The surface covered by the starting nanobody was a helical face of a tail assembly protein, where exposed leucine, methionine and phenylalanine side chains lay among charged residues.

Target: MNTFTVNGKEYKAKAFDFNLVCDLEDMGISLEQAGKKPMSMVRAYFGLCAEKGIKFAGKEMEAHIIGGGTFDDIMSAISDEMEKSDFFRSLKKKAETEDAENQTEAK

Starting nanobody: QVQLVESGGGLVQVGGSLRLSCVVSGSNIGMAILGWYRQAPGKRREMVADINPIDTTNYAGSVKGRFTISRDNAKKTSYLQMNNVKPEDTGVYYCRLEGLYIYWGQGTQVTVSS

All structures and binding outcomes were computed, with no measured affinities behind them. Numbering ran sequentially along each chain rather than by an antibody scheme. Below, substituted residues are the binder's, and the residues they touched are the target's.

Trial 1 changed asparagine 28 to arginine, isoleucine 33 to proline, glycine 99 to threonine and leucine 100 to methionine. Asn28 had hydrogen-bonded to Ser76, Ile33 had rested on Gly35 and Lys36, Gly99 had grazed Pro38, and Leu100 had covered Pro38, Met39, Phe71 and Met75. With these installed, the binder was predicted to be far inferior. No reliable pose emerged to explain why.

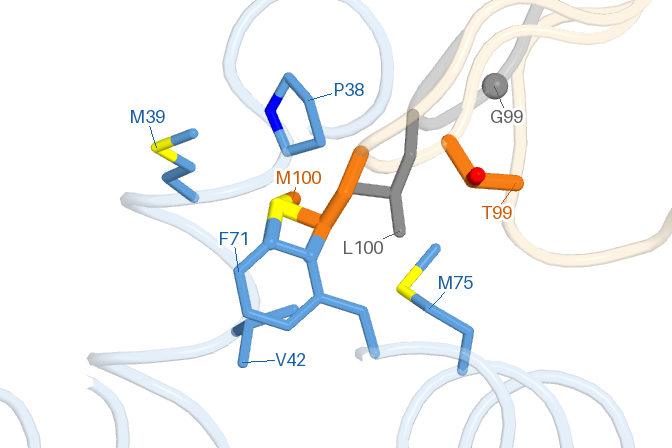
Leucine 100 to methionine and glycine 99 to threonine near the target's Pro38, Met39, Phe71 and Met75, with old side chains gray, new ones orange and target residues blue. Only one of the repeated predictions is pictured each time, with dashes for its possible hydrogen bonds; the text goes by what most predictions agree on, which may be fewer bonds.

Trial 2 changed asparagine 28 to arginine, asparagine 52 to aspartate, proline 53 to serine and glycine 99 to glutamine. The originals had met Ser76 and Ser79, Glu32 (faintly), Gly35, and Pro38 (faintly), respectively. Compared with the running best, the variant showed a loss of predicted affinity. Its placement was uncertain, leaving the cause open.

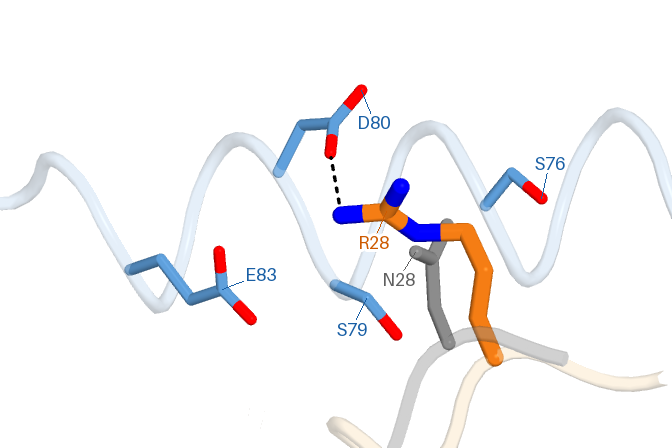
Asparagine 28 to arginine near the target's Ser76, Ser79, Asp80 and Glu83.

Trial 3 changed isoleucine 54 to leucine, aspartate 55 to arginine, threonine 56 to isoleucine and leucine 100 to isoleucine. Ile54 had touched Leu31, Glu32 and Phe88, Asp55 had lain against Lys92 near the like-charged Glu96, Thr56 had skimmed Glu32, and Leu100 had covered its hydrophobic patch. The modelled complex bound about as tightly as the running best, which was retained. Arg55 formed a salt bridge with Glu83 but sat near the positive Lys92, and Ile100 missed Met75, so gains and losses may have cancelled.

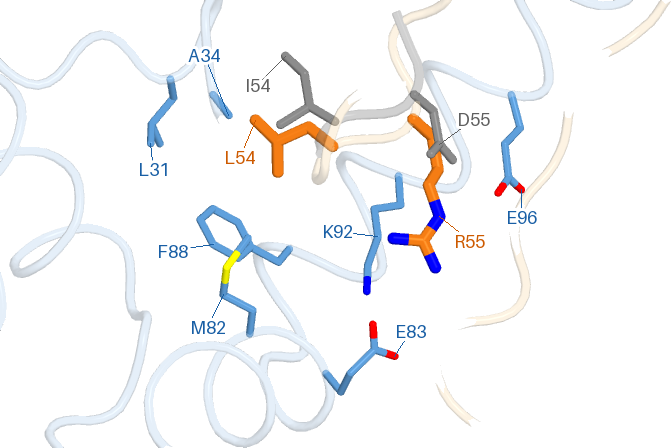
Isoleucine 54 to leucine and aspartate 55 to arginine near the target's Leu31, Glu83, Phe88 and Lys92.

Trial 4 changed glutamate 98 to glutamine and glycine 99 to proline. Glu98 had only brushed Gly35 and Lys36, and Gly99 Pro38. The binder was predicted to be inferior. No dependable pose resulted, though proline may have constrained CDR3 unfavorably.

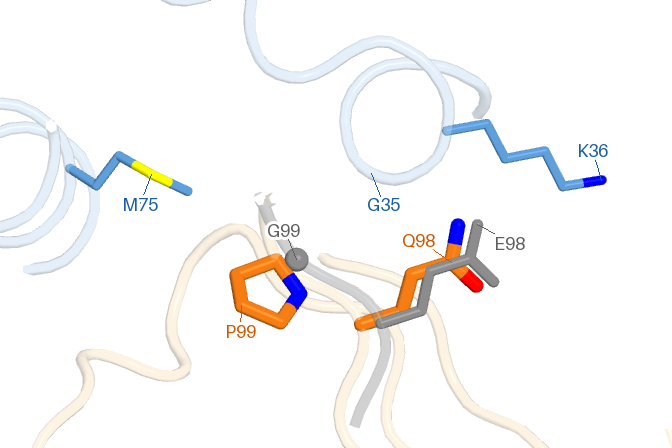
Glutamate 98 to glutamine and glycine 99 to proline near the target's Gly35, Lys36 and Met75.

Trial 5 changed isoleucine 54 to arginine and leucine 100 to tryptophan, replacing the residues against Leu31 and Phe88 and against Pro38, Met39, Phe71 and Met75. Predicted affinity fell far below the running best. The pose was unresolved, but charge on the first patch or excess bulk on the second could have been responsible.

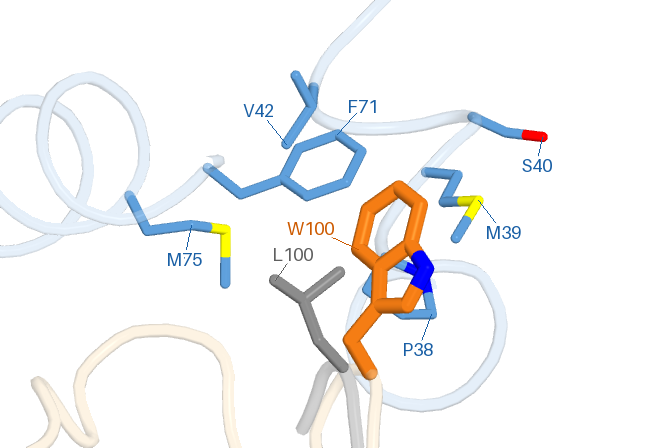
Leucine 100 to tryptophan, laid onto the earlier design's pose, near the target's Pro38, Met39, Val42, Phe71 and Met75.

Trial 6 changed proline 53 to leucine and aspartate 55 to tryptophan. Pro53 had touched Gly35, and Asp55 had lain on Lys92 near Glu96. The modelled complex bound far more tightly and became the running best. Leu53 reached Ala34 and Met82, while Trp55 lay against Phe88 and Lys92. Added nonpolar burial and relief of charge repulsion probably helped, though the two substitutions were not separated.

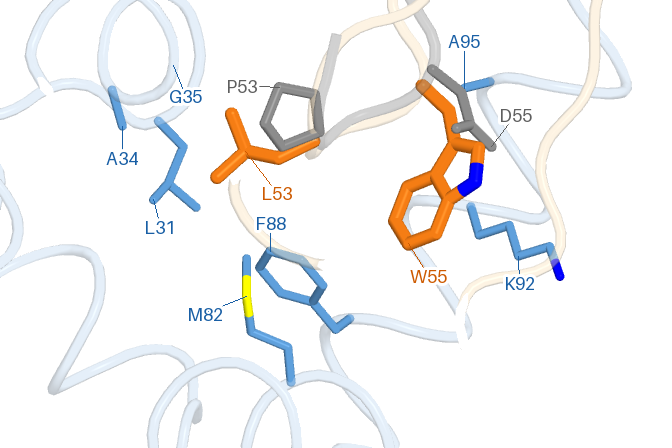
Proline 53 to leucine and aspartate 55 to tryptophan near the target's Ala34, Met82, Phe88 and Lys92.

Trial 7 changed asparagine 52 to tyrosine, leucine 53 to valine, isoleucine 54 to valine and leucine 100 to proline. Asn52 had hydrogen-bonded to the Glu32 backbone, and the others had covered the patches around Met82, Phe88 and Phe71. The binder was predicted to be far inferior. Tyr52 touched Glu32 and Lys36 without that bond, Val53 lost Ala34 and Pro100 lost Met39, suggesting that the shorter side chains filled the surface poorly.

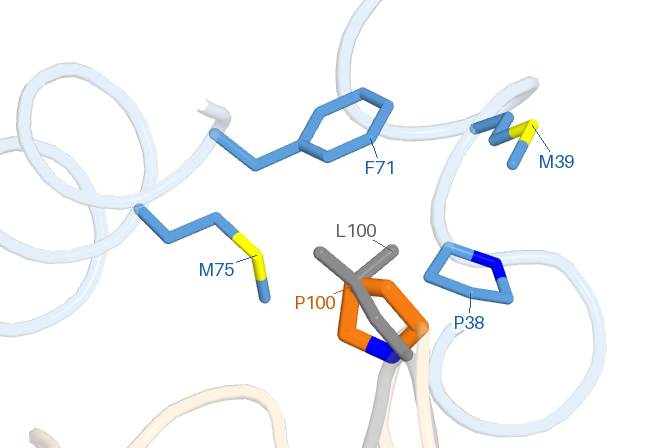
Leucine 100 to proline near the target's Pro38, Met39, Phe71 and Met75.

Trial 8 changed isoleucine 33 to valine, isoleucine 54 to leucine, threonine 57 to serine and tyrosine 59 to threonine. Ile33 had touched Gly35 and Lys36, Ile54 the Leu31 patch, and both Thr57 and Tyr59 had hydrogen-bonded to Asp99. The variant showed a large loss of predicted affinity. Leu54 kept the same partners, but the three smaller residues made no lasting contact, which was the likelier cause.

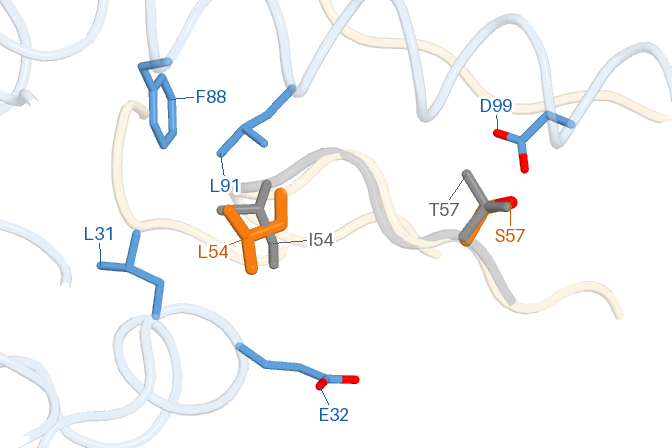
Isoleucine 54 to leucine and threonine 57 to serine near the target's Leu31, Glu32, Phe88 and Asp99.

Trial 9 changed tryptophan 55 to phenylalanine, tyrosine 59 to glutamine, glycine 99 to serine and leucine 100 to tyrosine. The originals had met Phe88 and Lys92, Asp99 and Gln103, Pro38 (faintly), and the Phe71 patch, respectively. The modelled complex bound far less tightly. Phe55 traded Phe88 for Ala95, Gln59 disengaged, Ser99 made only glancing contact, and Tyr100 lost Pro38 and Met75. Several anchors had apparently loosened together.

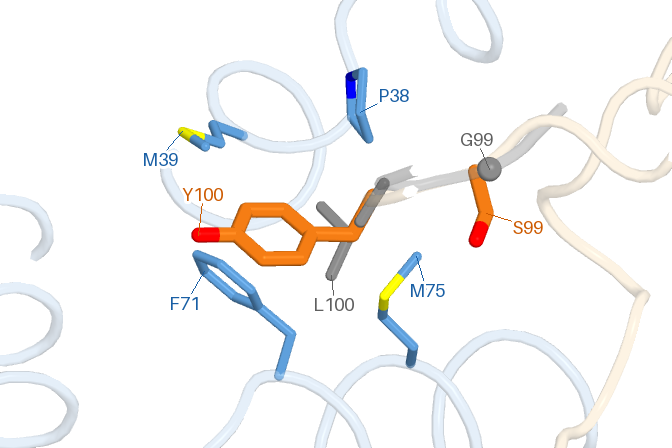
Leucine 100 to tyrosine and glycine 99 to serine near the target's Pro38, Met39, Phe71 and Met75.

Trial 10 changed asparagine 28 to arginine, isoleucine 33 to methionine, isoleucine 54 to valine and leucine 100 to tyrosine. These positions had rested on Ser76 and Ser79, Gly35 and Lys36, the Leu31 patch, and the Phe71 patch. The binder was predicted to be far inferior. Without a trustworthy pose, no single cause could be assigned.

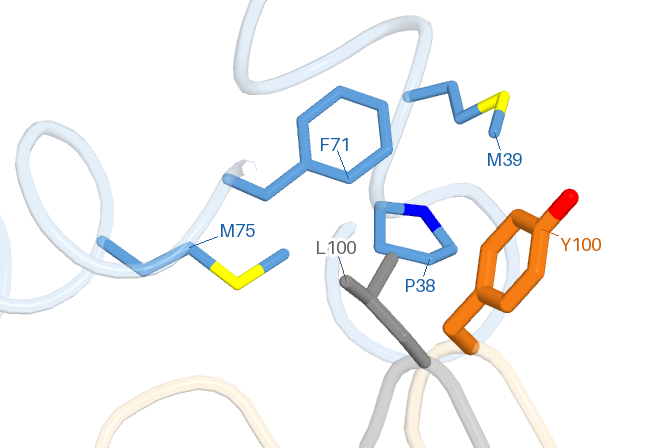
Leucine 100 to tyrosine near the target's Pro38, Met39, Phe71 and Met75.

Trial 11 changed glycine 99 to serine and leucine 100 to glutamine. Gly99 had grazed Pro38, and Leu100 had covered Pro38, Met39, Phe71 and Met75. Predicted affinity dropped sharply. Ser99 contributed little contact and Gln100 retained only Pro38, probably because a polar amide suited this oily patch poorly.

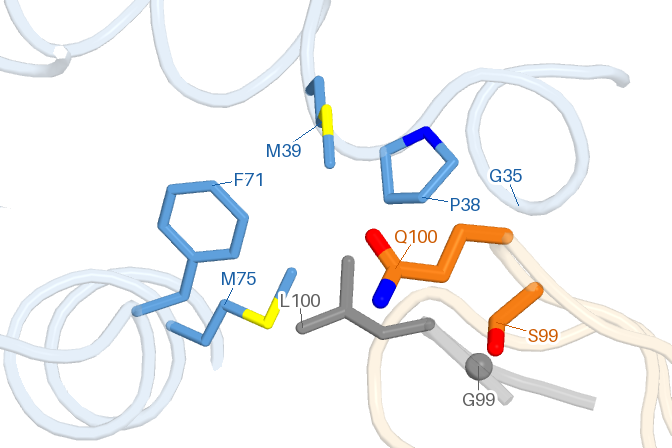
Leucine 100 to glutamine and glycine 99 to serine near the target's Pro38, Met39, Phe71 and Met75.

Trial 12 changed tyrosine 59 to glycine and glycine 99 to phenylalanine. Tyr59 had engaged Asp99 and Gln103, while Gly99 had skimmed Pro38. The modelled complex bound far less tightly. Phe99 reached Pro38 and Met75, but Gly59 held nothing and CDR1 lost its contacts with Ser79. Either the missing tyrosine or crowding by the new ring could have mattered.

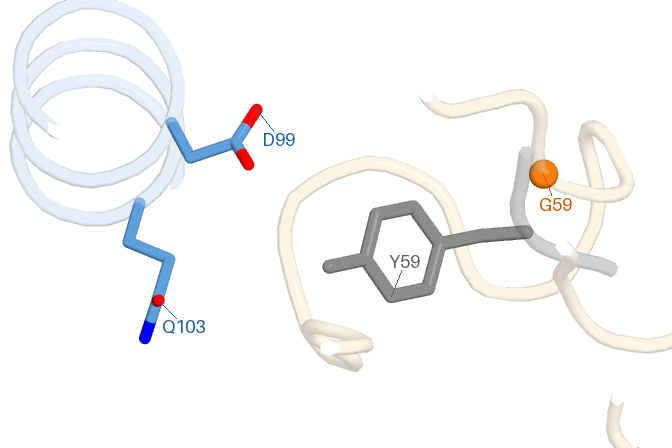
Tyrosine 59 to glycine near the target's Asp99 and Gln103.

Trial 13 changed glycine 30 to valine, leucine 53 to isoleucine, isoleucine 54 to tyrosine and tyrosine 59 to alanine. The Gly30 backbone had hydrogen-bonded to Ser79, Leu53 had touched Ala34 and Met82, Ile54 the Leu31 patch, and Tyr59 Asp99 and Gln103. The binder was predicted to be far inferior. It found no convincing pose, although the outcome matched the other trials that replaced Tyr59.

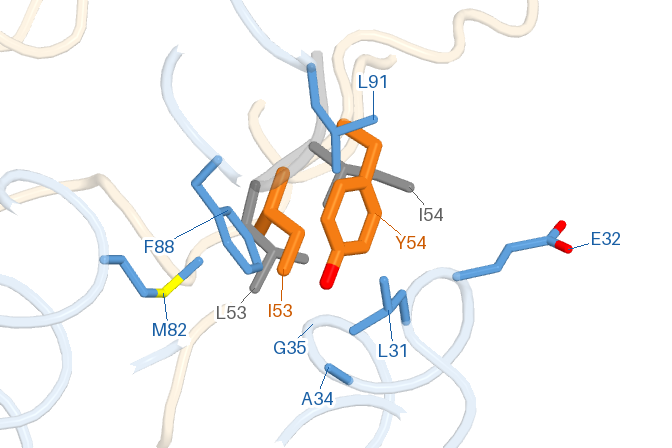
Isoleucine 54 to tyrosine and leucine 53 to isoleucine near the target's Leu31, Ala34, Met82 and Phe88.

Trial 14 changed glycine 30 to leucine and threonine 56 to arginine, which had hydrogen-bonded to Ser79 and Glu32, respectively. The variant showed a large loss of predicted affinity. Leu30 touched Ile78, Ser79 and Met82, and Arg56 formed a salt bridge with Glu32. However, the binder's Asn28 left both serines and its Leu100 left Met75, suggesting that the new contacts displaced existing ones.

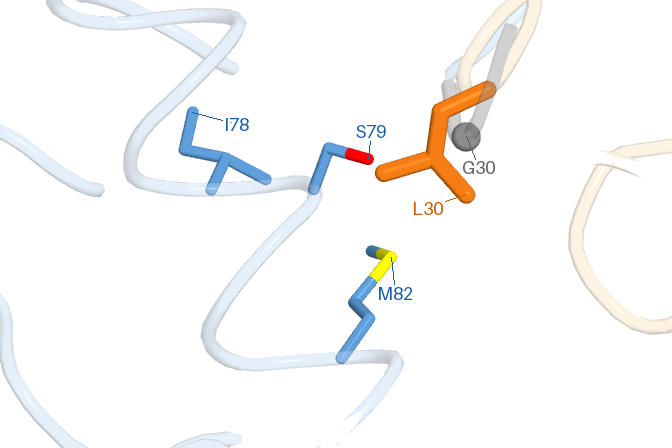
Glycine 30 to leucine near the target's Ile78, Ser79 and Met82.

Trial 15 changed isoleucine 54 to glutamate and glutamate 98 to proline. Ile54 had touched Leu31, Glu32 and Phe88, and Glu98 had formed a salt bridge with Lys36 in the running best. The modelled complex bound far less tightly. Its pose was uncertain, but placing an acid beside Glu32 and removing the bridge were both plausible costs.

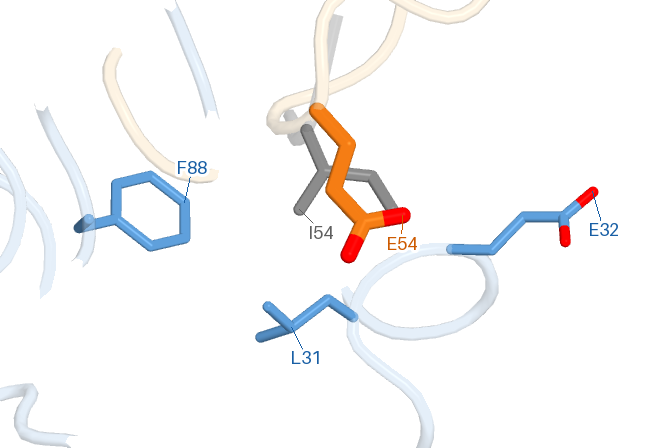
Isoleucine 54 to glutamate near the target's Leu31, Glu32 and Phe88.

Trial 16 changed asparagine 28 to serine and glycine 30 to tyrosine. Asn28 had rested on Ser76 and Ser79, and the Gly30 backbone had bonded to Ser79. The binder was predicted to be superior and became the running best. Ser28 now hydrogen-bonded to Ser79, and Tyr30 lay across Ser79, Met82 and Glu83. The flat ring may have suited this helix, with the smaller serine preserving a polar link.

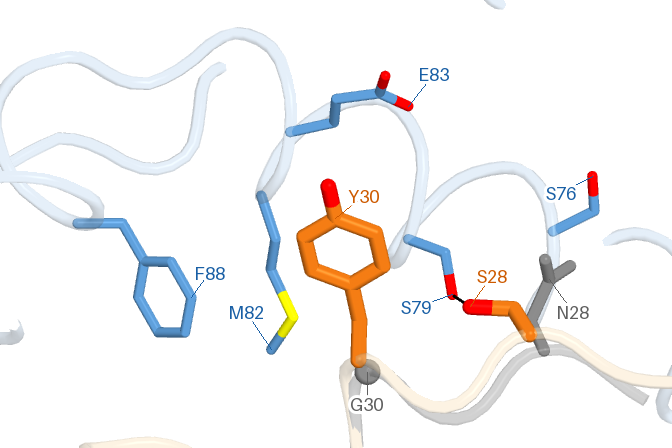
Glycine 30 to tyrosine and asparagine 28 to serine near the target's Ser76, Ser79, Met82 and Glu83.

Trial 17 changed serine 28 to histidine, threonine 56 to arginine, glycine 99 to leucine and leucine 100 to phenylalanine. Ser28 had bonded to Ser79 and Thr56 to Glu32, Gly99 had grazed Pro38, and Leu100 had by then touched only Pro38 and Phe71. The variant gained predicted affinity and became the running best. His28 hydrogen-bonded to Asp72, Arg56 paired with Glu32, Leu99 touched Met75, and Phe100 covered Pro38, Met39, Val42, Phe71 and Met75. Fuller hydrophobic coverage probably contributed, though no substitution was isolated. Arg56 had also appeared in the losing trial 14, so its bridge alone did not ensure a gain.

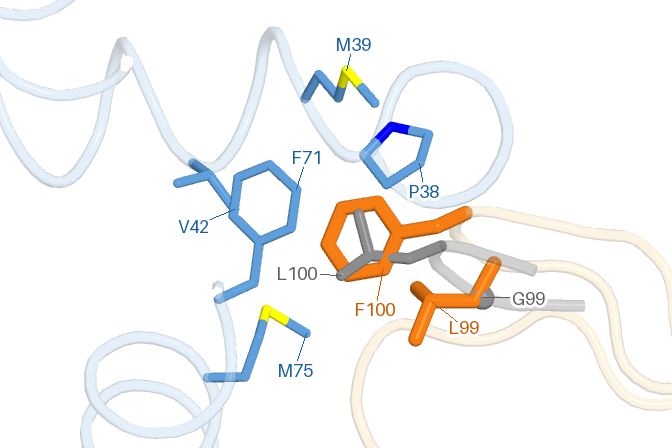
Leucine 100 to phenylalanine and glycine 99 to leucine near the target's Pro38, Met39, Val42, Phe71 and Met75.

This design, combining trials 6, 16 and 17, was the overall best, with a confidently modelled interface and far stronger predicted binding than the start.

Final nanobody: QVQLVESGGGLVQVGGSLRLSCVVSGSHIYMAILGWYRQAPGKRREMVADINLIWRTNYAGSVKGRFTISRDNAKKTSYLQMNNVKPEDTGVYYCRLELFYIYWGQGTQVTVSS

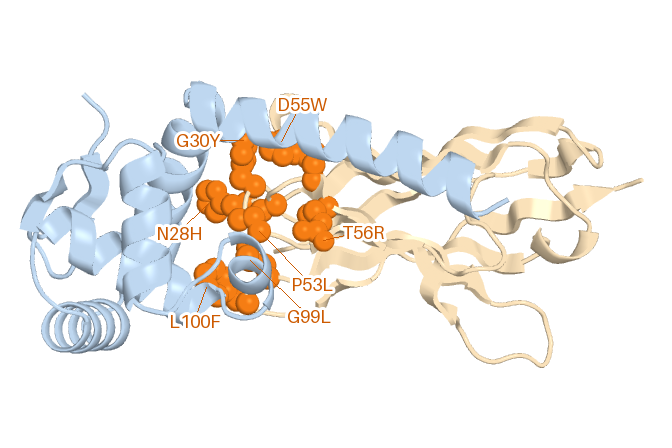
The final complex, with the target pale blue, the binder pale orange and side chains differing from the start as orange spheres.

The predictions favored nonpolar coverage of two target regions. The binder's Phe100, Leu99 and Met31 covered the area around Pro38 and Met75, while its Leu53, Ile54 and Trp55 covered Leu31, Ala34 and Phe88. Around these, they favored Tyr30 along the target's Met82 and Glu83, and polar partners for its charges: His28 for Asp72, Arg56 for Glu32, Glu98 for Lys36, and Thr57 and Tyr59 for Asp99. They disfavored variants with charge at binder position 54, with glutamine, proline, tyrosine or tryptophan at 100, with arginine at 28, or with smaller residues at 33, 57 or 59. Every substitution was tested alongside others, so these preferences remained inferences.